# Reading a nanobody's interface with a HicA toxin

The target is a type II toxin-antitoxin system HicA family toxin from Chloroflexota: MSRLPLCSSAEIVRALQRAGFRKAHSSGSHQTMEKQIGGRTITTVVPLGKREVPRGTLRGILRLAEMSQVEFRKHLRS

The starting binder, our first lead, is a 114-residue nanobody: QVQLQESGGGLVQAGGSLRLSCAASGSTSRIEMMGWYRQAPGKQREFVAISFLDVQLPAGSVKGRFTISRDNAKNTVYLQMNSLEPEDTAVYYCNVFLGDGQYWGQGTQVTVSA

Co-folded model of the target and the binder:
């Protein structure tokens, strides 16, 4: 029910790793993250170096990760 | 309201190429994510490629054969499909995210004959 939290780039990457994503290709500005589910690969991208990632951007990251806000919040806390 | 116009599908022999286009209209804002999904008969809809944060992300199964590109001035995304295989046969759907909304095209058929 609540809005997505304001998160840093590092917090988002860590939450995705706890959800089973692995770092893949990276540039100076972006980190690609990948997770295998069955016979397919889920891919998302996180902007790097941000102390506060915009909520719209985070929403996009989670949509590509096929991750709900509830699941994401769990991984922020653990 | 966002309207999506897809083009470029059709019938092609294996090894051939097609270029899909999807133009989004009805929005003055930059669209955050634009991309392509596909669905073959009897299968689940499958990620093909997306353009997000100016990063182009093809699915592993099509990497090296498919290239996604984007013209932000026209809110248009393109999918260049090379070295097509019969397994690429599917309905290809344009997908756009703007704010909290998700929009899908009606789909364009791509058929690759052996």
């Amino acid at each position: 029910m609540s809005r997505l939290p304001l998160c840093s780039s590092a917090e988002i990457v860590r939450a995705l790793q706890r959800a089973g994503f692995r770092k893949a290709h990276s540039s100076g500005s972006h980190q690609t993250m990948e997770k295998q589910i069955g016979g397919r690969t889920i891919t998302t991208v996180v902007p790097l170096g941000k102390r506060e990632v915009p909520r719209g951007t985070l929403r996009g990251i989670l949509r590509l990760a096929e991750m709900s806000q509830v699941e994401f919040r769990k991984h922020l806390r653990s | 309201q966002v309207q999506l116009q897809e083009s470029g599908g059709g019938l092609v022999q294996a090894g051939g190429s097609l270029r899909l286009s999807c133009a989004a209209s009805g929005s003055t804002s930059r669209i955050e994510m634009m991309g392509w999904y596909r669905q073959a008969p009897g299968k689940q809809r499958e990620f093909v490629a997306i353009s997000f944060l100016d990063v182009q992300l093809p699915a592993g199964s099509v990497k090296g054969r498919f290239t996604i590109s984007r013209d932000n001035a026209k809110n248009t995304v393109y999918l260049q499909m090379n070295s097509l295989e019969p397994e690429d046969t599917a309905v290809y759907y344009c997908n756009v995210f703007l704010g909290d909304g998700q929009y899908w095209g009606q789909g364009t058929q791509v058929t690759v004959s052996a």

Residues are numbered sequentially along each chain, not by an antibody scheme. The target site pairs a helical face (Thr57, Gly60, Ile61 and Leu64, edged by Arg59 and Arg63) with strands bearing His30, Thr32, Thr43, Val45 and Pro47. The binder's CDR2 spans helix and strands, Met33 of CDR1 rests on the helix, and CDR3 meets the arginines.

Every structure and binding effect here is computed rather than measured.

## Mutant 1

What is the expected affinity change for Leu57 to Lys?

Prediction: A decrease.

Binder Leu57, in CDR2, lies against target Thr43. With lysine, no reliable pose emerges. A charged tip probably suits this uncharged patch of strand less well than leucine does. The starting design remains the current lead.

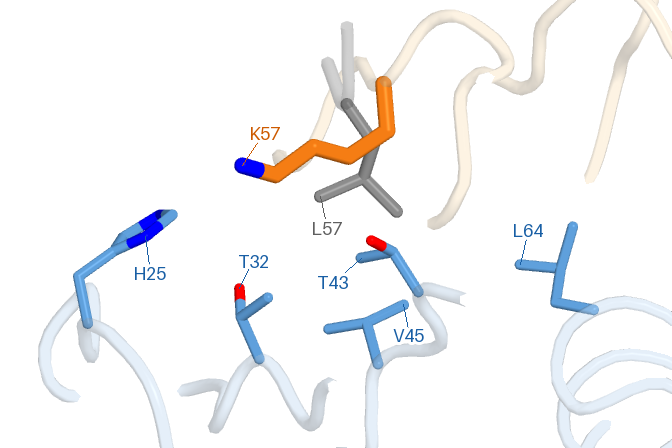
Leu57 to Lys, with the old side chain gray, the new one orange, and target residues including Thr43, Val45 and Leu64 blue. Throughout, dashed lines are the polar contacts of just the one model drawn; the text counts only contacts that most of the models share.

## Mutant 2

Is Phe52 to Gly tolerated without loss of affinity?

Prediction: No, affinity is lost.

The binder's Phe52 ring nestles among target Val45, Thr57, Gly60, Ile61 and Leu64, bridging strand and helix. The glycine mutant cannot be placed with confidence, plausibly because nothing fills that largely hydrophobic space.

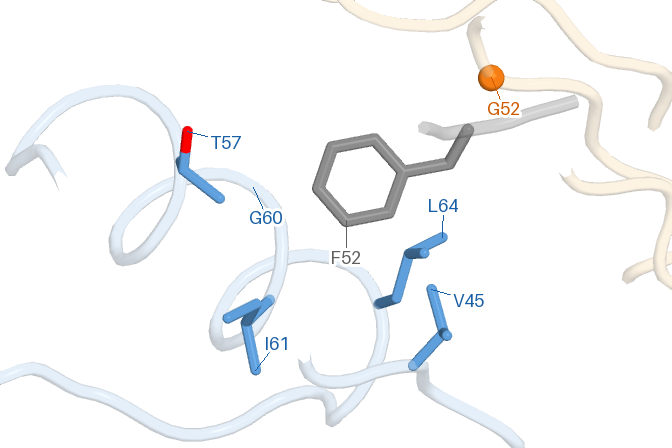
Phe52 to Gly, overlaid on the earlier pose, with target Val45, Thr57, Gly60, Ile61 and Leu64.

## Mutant 3

For binding, is the combination of Val55 to Phe, Phe97 to Asp, Gly99 to Arg and Gly101 to Ala an improvement or a regression?

Prediction: A regression.

In the current lead, Val55 contacts target His30 and Val45, Phe97 contacts target Arg63, and the glycines contribute little. The mutant has no dependable pose. Crowding at binder position 55, loss of the ring, or repulsion near target Arg59 could each be responsible.

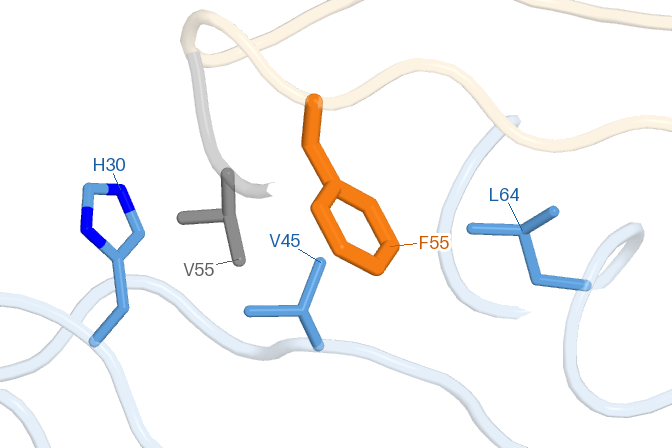
Val55 to Phe beside target His30, Val45 and Leu64.

## Mutant 4

How would you describe the impact of Gly99 to Asn on binding?

Prediction: Negligible, most likely.

Gly99 in CDR3 only grazes target Arg59, and asparagine merely brushes that residue and target Gly56. The salt bridge from binder Asp100 to Arg59 disappears without evident cost, suggesting that it contributes little. The mutation is not kept.

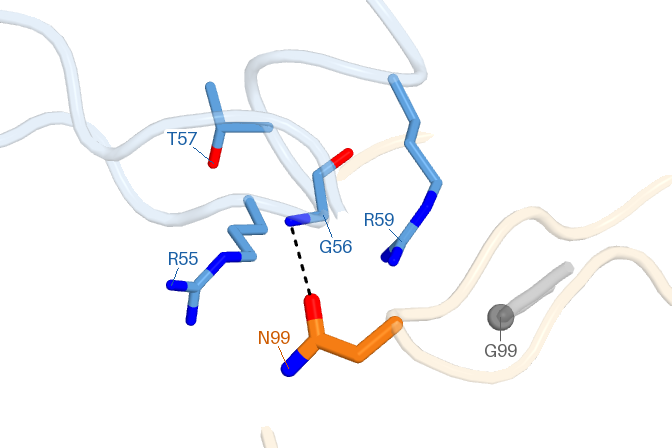
Gly99 to Asn near target Gly56 and Arg59.

## Mutant 5

How would you rate Ile50 to Tyr for binding?

Prediction: Neutral, most likely.

Isoleucine and tyrosine at this CDR2 position both lean on target Leu64. There seems to be room for the ring, but it finds no new partner, and Ile50 stays.

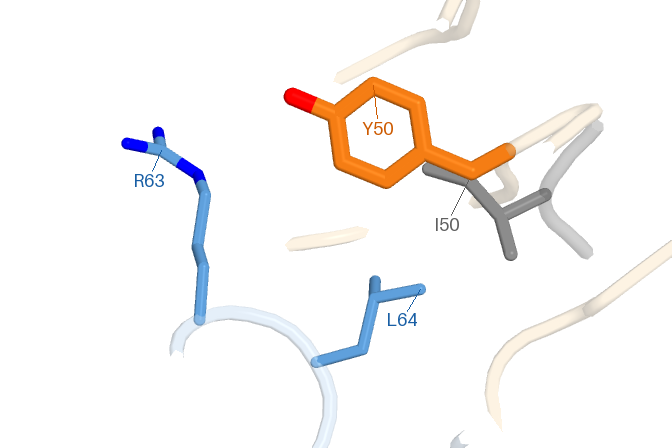
Ile50 to Tyr beside target Arg63 and Leu64.

## Mutant 6

What affinity change do you expect from Glu32 to Leu?

Prediction: A large increase.

Glu32 in CDR1 scarcely reaches target Gly56, whereas leucine settles against it. Glycine leaves its backbone exposed, and a nonpolar side chain may cover it without the cost of stripping water from a charge.

Elsewhere, binder Asn95 gains a hydrogen bond to target Arg63, and binder Phe97 spreads onto target Arg59 and Gly60, although binder Asp100 loses its salt bridge. This mutant becomes the current lead, carrying Leu32 forward.

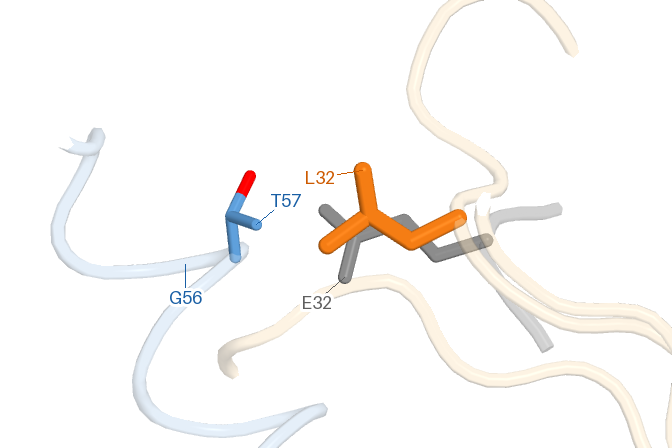
Glu32 to Leu beside target Gly56 and Thr57.

## Mutant 7

Is Leu53 to Trp tolerated without loss of affinity?

Prediction: No, affinity falls sharply.

Binder Leu53 fits among target His30, Val45, Pro47 and Thr57, with a backbone hydrogen bond to His30. Tryptophan holds none of these contacts. Binder Phe52 also comes away from target Gly60 and Leu64, though binder Leu57 gains contact with target Thr43. The indole is probably too big for this recess.

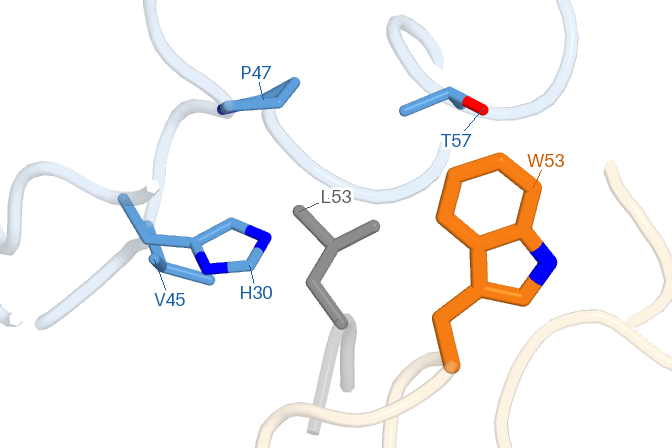
Leu53 to Trp with target His30, Val45, Pro47 and Thr57.

## Mutant 8

Do Phe52 to Tyr, Val55 to Leu, Phe97 to Leu and Asp100 to Tyr together make a binding improvement or a regression?

Prediction: A large regression.

In the current lead, Phe52 and Val55 cover the patch around target Val45, Phe97 lies along the target helix, and Asp100 is marginal. No convincing pose survives. Burying a hydroxyl at position 52 may be costly, but no mutation is isolated here.

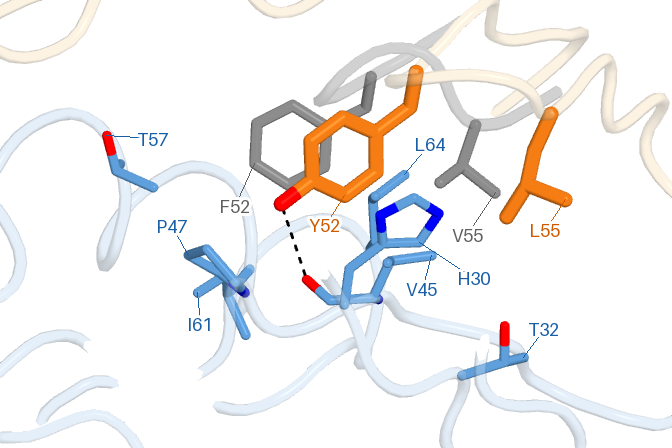
Phe52 to Tyr and Val55 to Leu near target His30, Val45, Ile61 and Leu64.

## Mutant 9

What impact do Val55 to Tyr, Phe97 to Ser, Gly99 to Tyr and Gln102 to Arg have on binding?

Prediction: Strongly negative, most likely.

The mutant's placement is uncertain, so we reason from the current lead. Its Gln102 hydrogen-bonds to target Arg63, which an arginine could repel. Serine cannot cover the helix as Phe97 does, and the tyrosines add bulk near target His30 and Gly56.

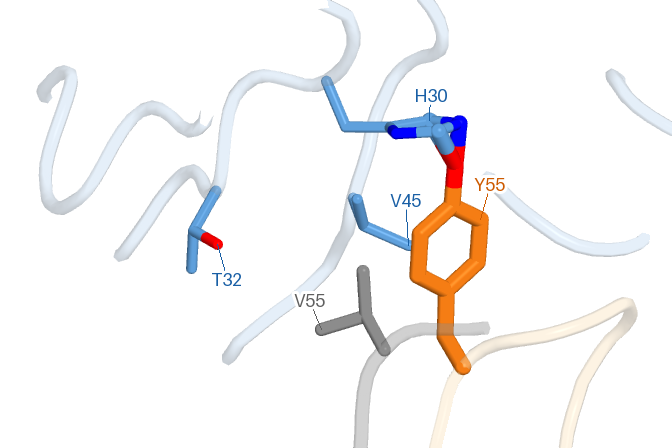
Val55 to Tyr beside target His30, Thr32 and Val45.

## Mutant 10

How would you rate Ile50 to Leu, Phe97 to Val, Gly99 to Glu and Asp100 to Glu for binding?

Prediction: Very harmful, most likely.

Binder Leu50 preserves the contact with target Leu64, and Glu99 forms a salt bridge with target Arg59, while Glu100 finds no lasting partner. Unlike phenylalanine, binder Val97 reaches only target Arg63, leaving Arg59 and Gly60. That lost packing may outweigh the new charge pair.

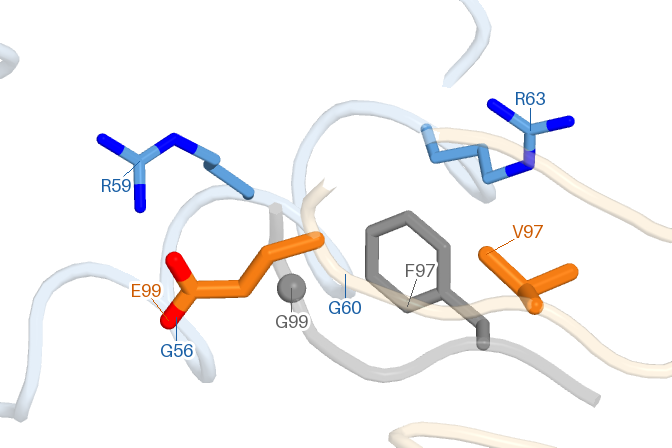
Phe97 to Val and Gly99 to Glu with target Arg59, Gly60 and Arg63.

## Mutant 11

What is the expected affinity change for Phe52 to Trp, Asn95 to Gln, Phe97 to Leu and Gly99 to Asp?

Prediction: A large decrease.

Binder Trp52 keeps phenylalanine's partners and adds target Thr57, but the pose shifts. Binder positions 95 and 102 lose their hydrogen bonds to target Arg63, Val55 leaves target Val45, Leu97 retains only target Gly60, and Asp99 goes unpaired. A local gain apparently cannot repay such scattered losses.

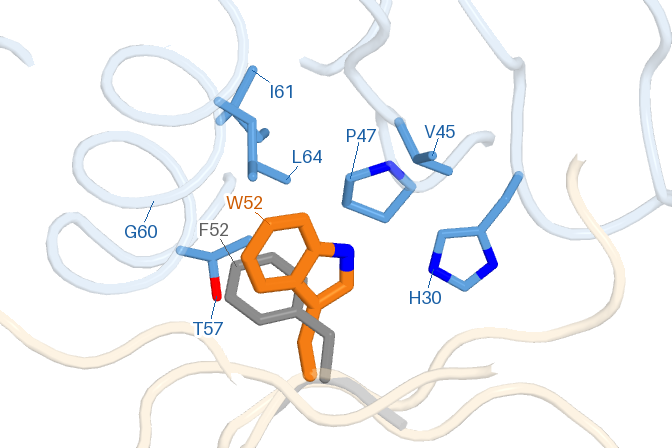
Phe52 to Trp, with the old binder overlaid on the new pose, near target Val45, Thr57, Ile61 and Leu64.

## Mutant 12

Are Leu98 to Tyr, Asp100 to Asn, Gly101 to Thr and Gln102 to Asp tolerated without loss of affinity?

Prediction: Yes, and affinity even improves.

At binder position 102, a hydrogen bond to target Arg63 becomes a salt bridge. Asn100 lies against target Arg59, which aspartate only skims, while Tyr98 and Thr101 make no persistent contact. Binder Leu57 gains packing on target Thr43, and Leu32 loses it on target Gly56.

Charge pairing is a plausible explanation, but the credit cannot be divided. All four CDR3 mutations join Leu32 in the current lead.

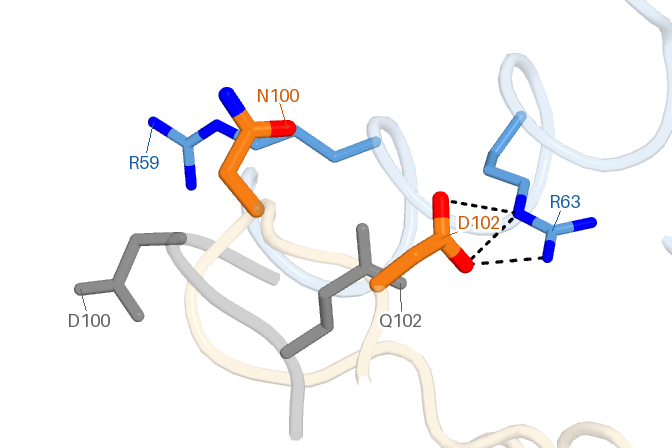
Gln102 to Asp and Asp100 to Asn with target Arg59 and Arg63.

## Mutant 13

For binding, is combining Leu32 to Thr, Ile50 to Gly, Phe52 to Ile and Leu53 to Met an improvement or a regression over the current lead?

Prediction: A large regression.

Binder Gly50 loses target Leu64, and Ile52 keeps target Gly60 but not Ile61 or Leu64. Binder Thr32 stays peripheral. Met53 adds target Val45 and Asn100 gains a hydrogen bond to target Arg59, but uncovering the hydrophobic helix face probably costs more.

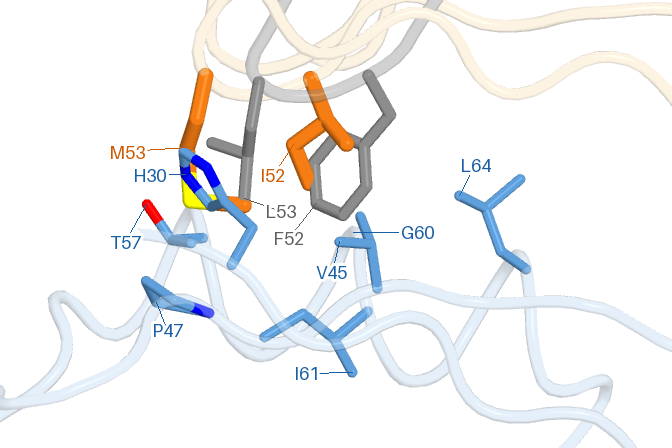
Phe52 to Ile and Leu53 to Met near target His30, Val45, Gly60, Ile61 and Leu64.

## Mutant 14

How would you describe the binding impact of Leu32 to Ser, Met33 to Gln, Val55 to Asn and Asp102 to Gln?

Prediction: Strongly negative, most likely.

In the current lead, Met33 covers target Gly60, Arg63 and Leu64, and Val55 meets target His30 and Val45. Both turn polar, as does the peripheral Leu32, and the charge facing target Arg63 goes. No trustworthy pose results, perhaps because packing and charge pairing suffer together.

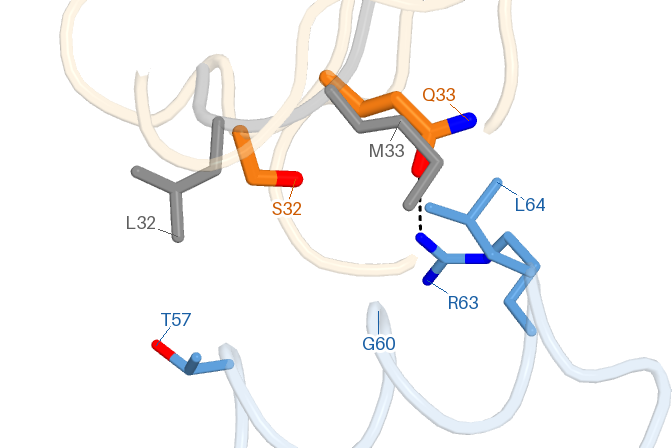
Met33 to Gln and Leu32 to Ser with target Thr57, Gly60, Arg63 and Leu64.

## Mutant 15

How would you rate Ile50 to Arg for binding?

Prediction: Neutral, most likely.

Arginine still contacts target Leu64, presumably through its hydrocarbon stem, but brings positive charge close to target Arg63. Binder Tyr37 and Asn95 lose their hydrogen bonds to that residue, and binder Leu57 leaves target Thr43, while Leu32 gains target Thr57. These contacts do not readily explain the even outcome. Ile50 stays.

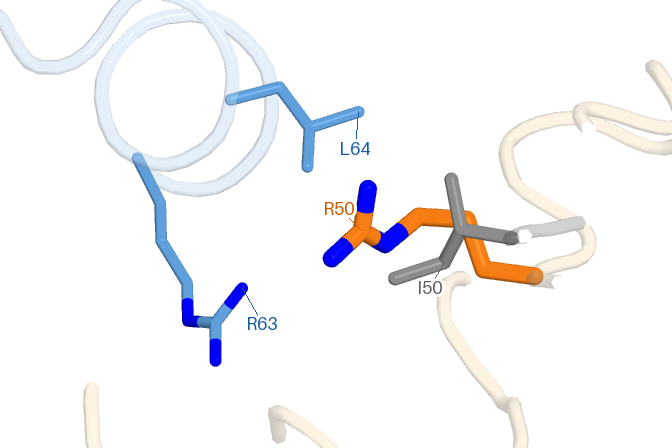
Ile50 to Arg beside target Arg63 and Leu64.

## Mutant 16

What affinity change do you expect from Leu32 to Ile, Phe52 to Ile, Leu53 to Phe and Asp102 to Asn?

Prediction: A large decrease.

The mutant finds no well-defined pose. It removes the ring facing target Ile61 and Leu64, adds one beside target His30 and Pro47, and neutralizes the partner of target Arg63. Since binder positions 32, 52 and 53 stay hydrophobic, shape or lost charge is the likelier cause.

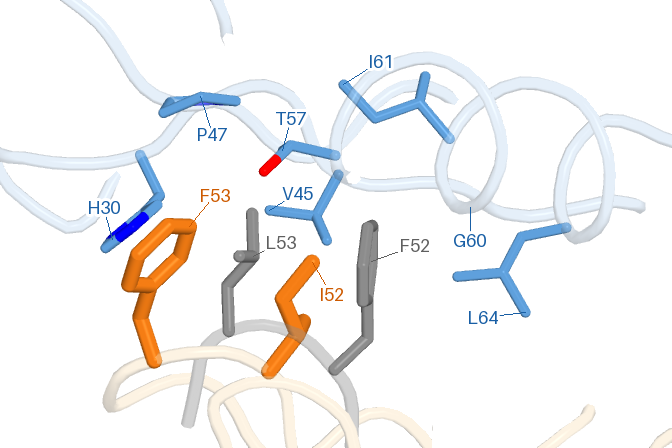
Leu53 to Phe and Phe52 to Ile near target His30, Pro47, Ile61 and Leu64.

## Mutant 17

Is Phe97 to Asn tolerated without loss of affinity?

Prediction: No, much affinity is lost.

Binder Phe97 lies across target Arg59, Gly60 and Arg63. Asparagine reaches only Arg63, and binder Leu57 also loses target Thr43. The glycine probably leaves a hollow between the arginine stems that suits a broad ring better than a small amide.

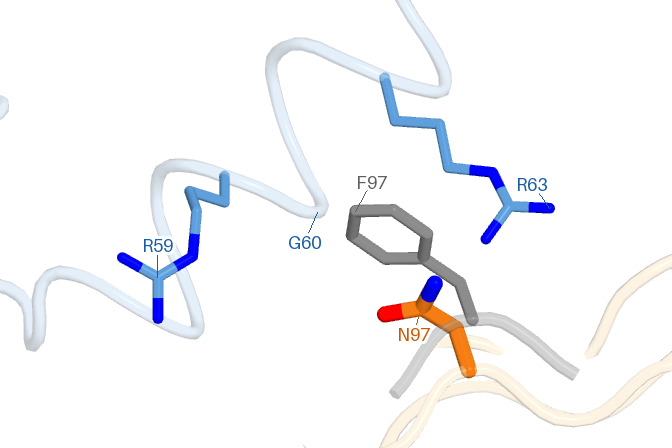
Phe97 to Asn with target Arg59, Gly60 and Arg63.

## The final design

The best design overall is mutant 12: QVQLQESGGGLVQAGGSLRLSCAASGSTSRILMMGWYRQAPGKQREFVAISFLDVQLPAGSVKGRFTISRDNAKNTVYLQMNSLEPEDTAVYYCNVFYGNTDYWGQGTQVTVSA

It carries Glu32 to Leu, Leu98 to Tyr, Asp100 to Asn, Gly101 to Thr and Gln102 to Asp. It is predicted to bind far better than the start, with moderate confidence in the modelled interface.

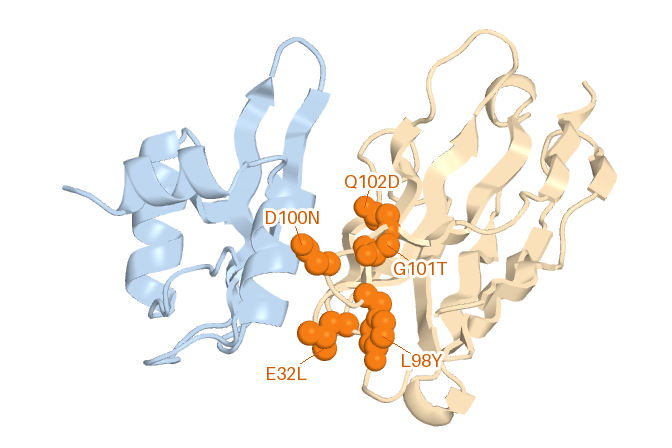
The final complex, with the target pale blue, the binder pale orange, and side chains that differ from the start as orange spheres.

## What does this target want?

The predictions favor a closely fitted hydrophobic core on the binder: Phe52 and Phe97 against the target helix, supported by Met33, with Leu53, Val55 and Leu57 on the strands. Position 50 is permissive, accepting tyrosine or arginine, both of which still reach target Leu64.

At the rim, they favor leucine over glutamate at binder position 32, the clearest single gain. The preferred design also surrounds target Arg63 with polar partners (binder Tyr37, Asn95 and Asp102) and sets Asn100 against target Arg59, though their separate contributions are untested.

They argue against glycine at binder position 52, tryptophan at 53, lysine at 57 and asparagine at 97. Every mutant replacing Phe52 or Phe97 is predicted to bind worse, even when it gains a salt bridge or hydrogen bond elsewhere.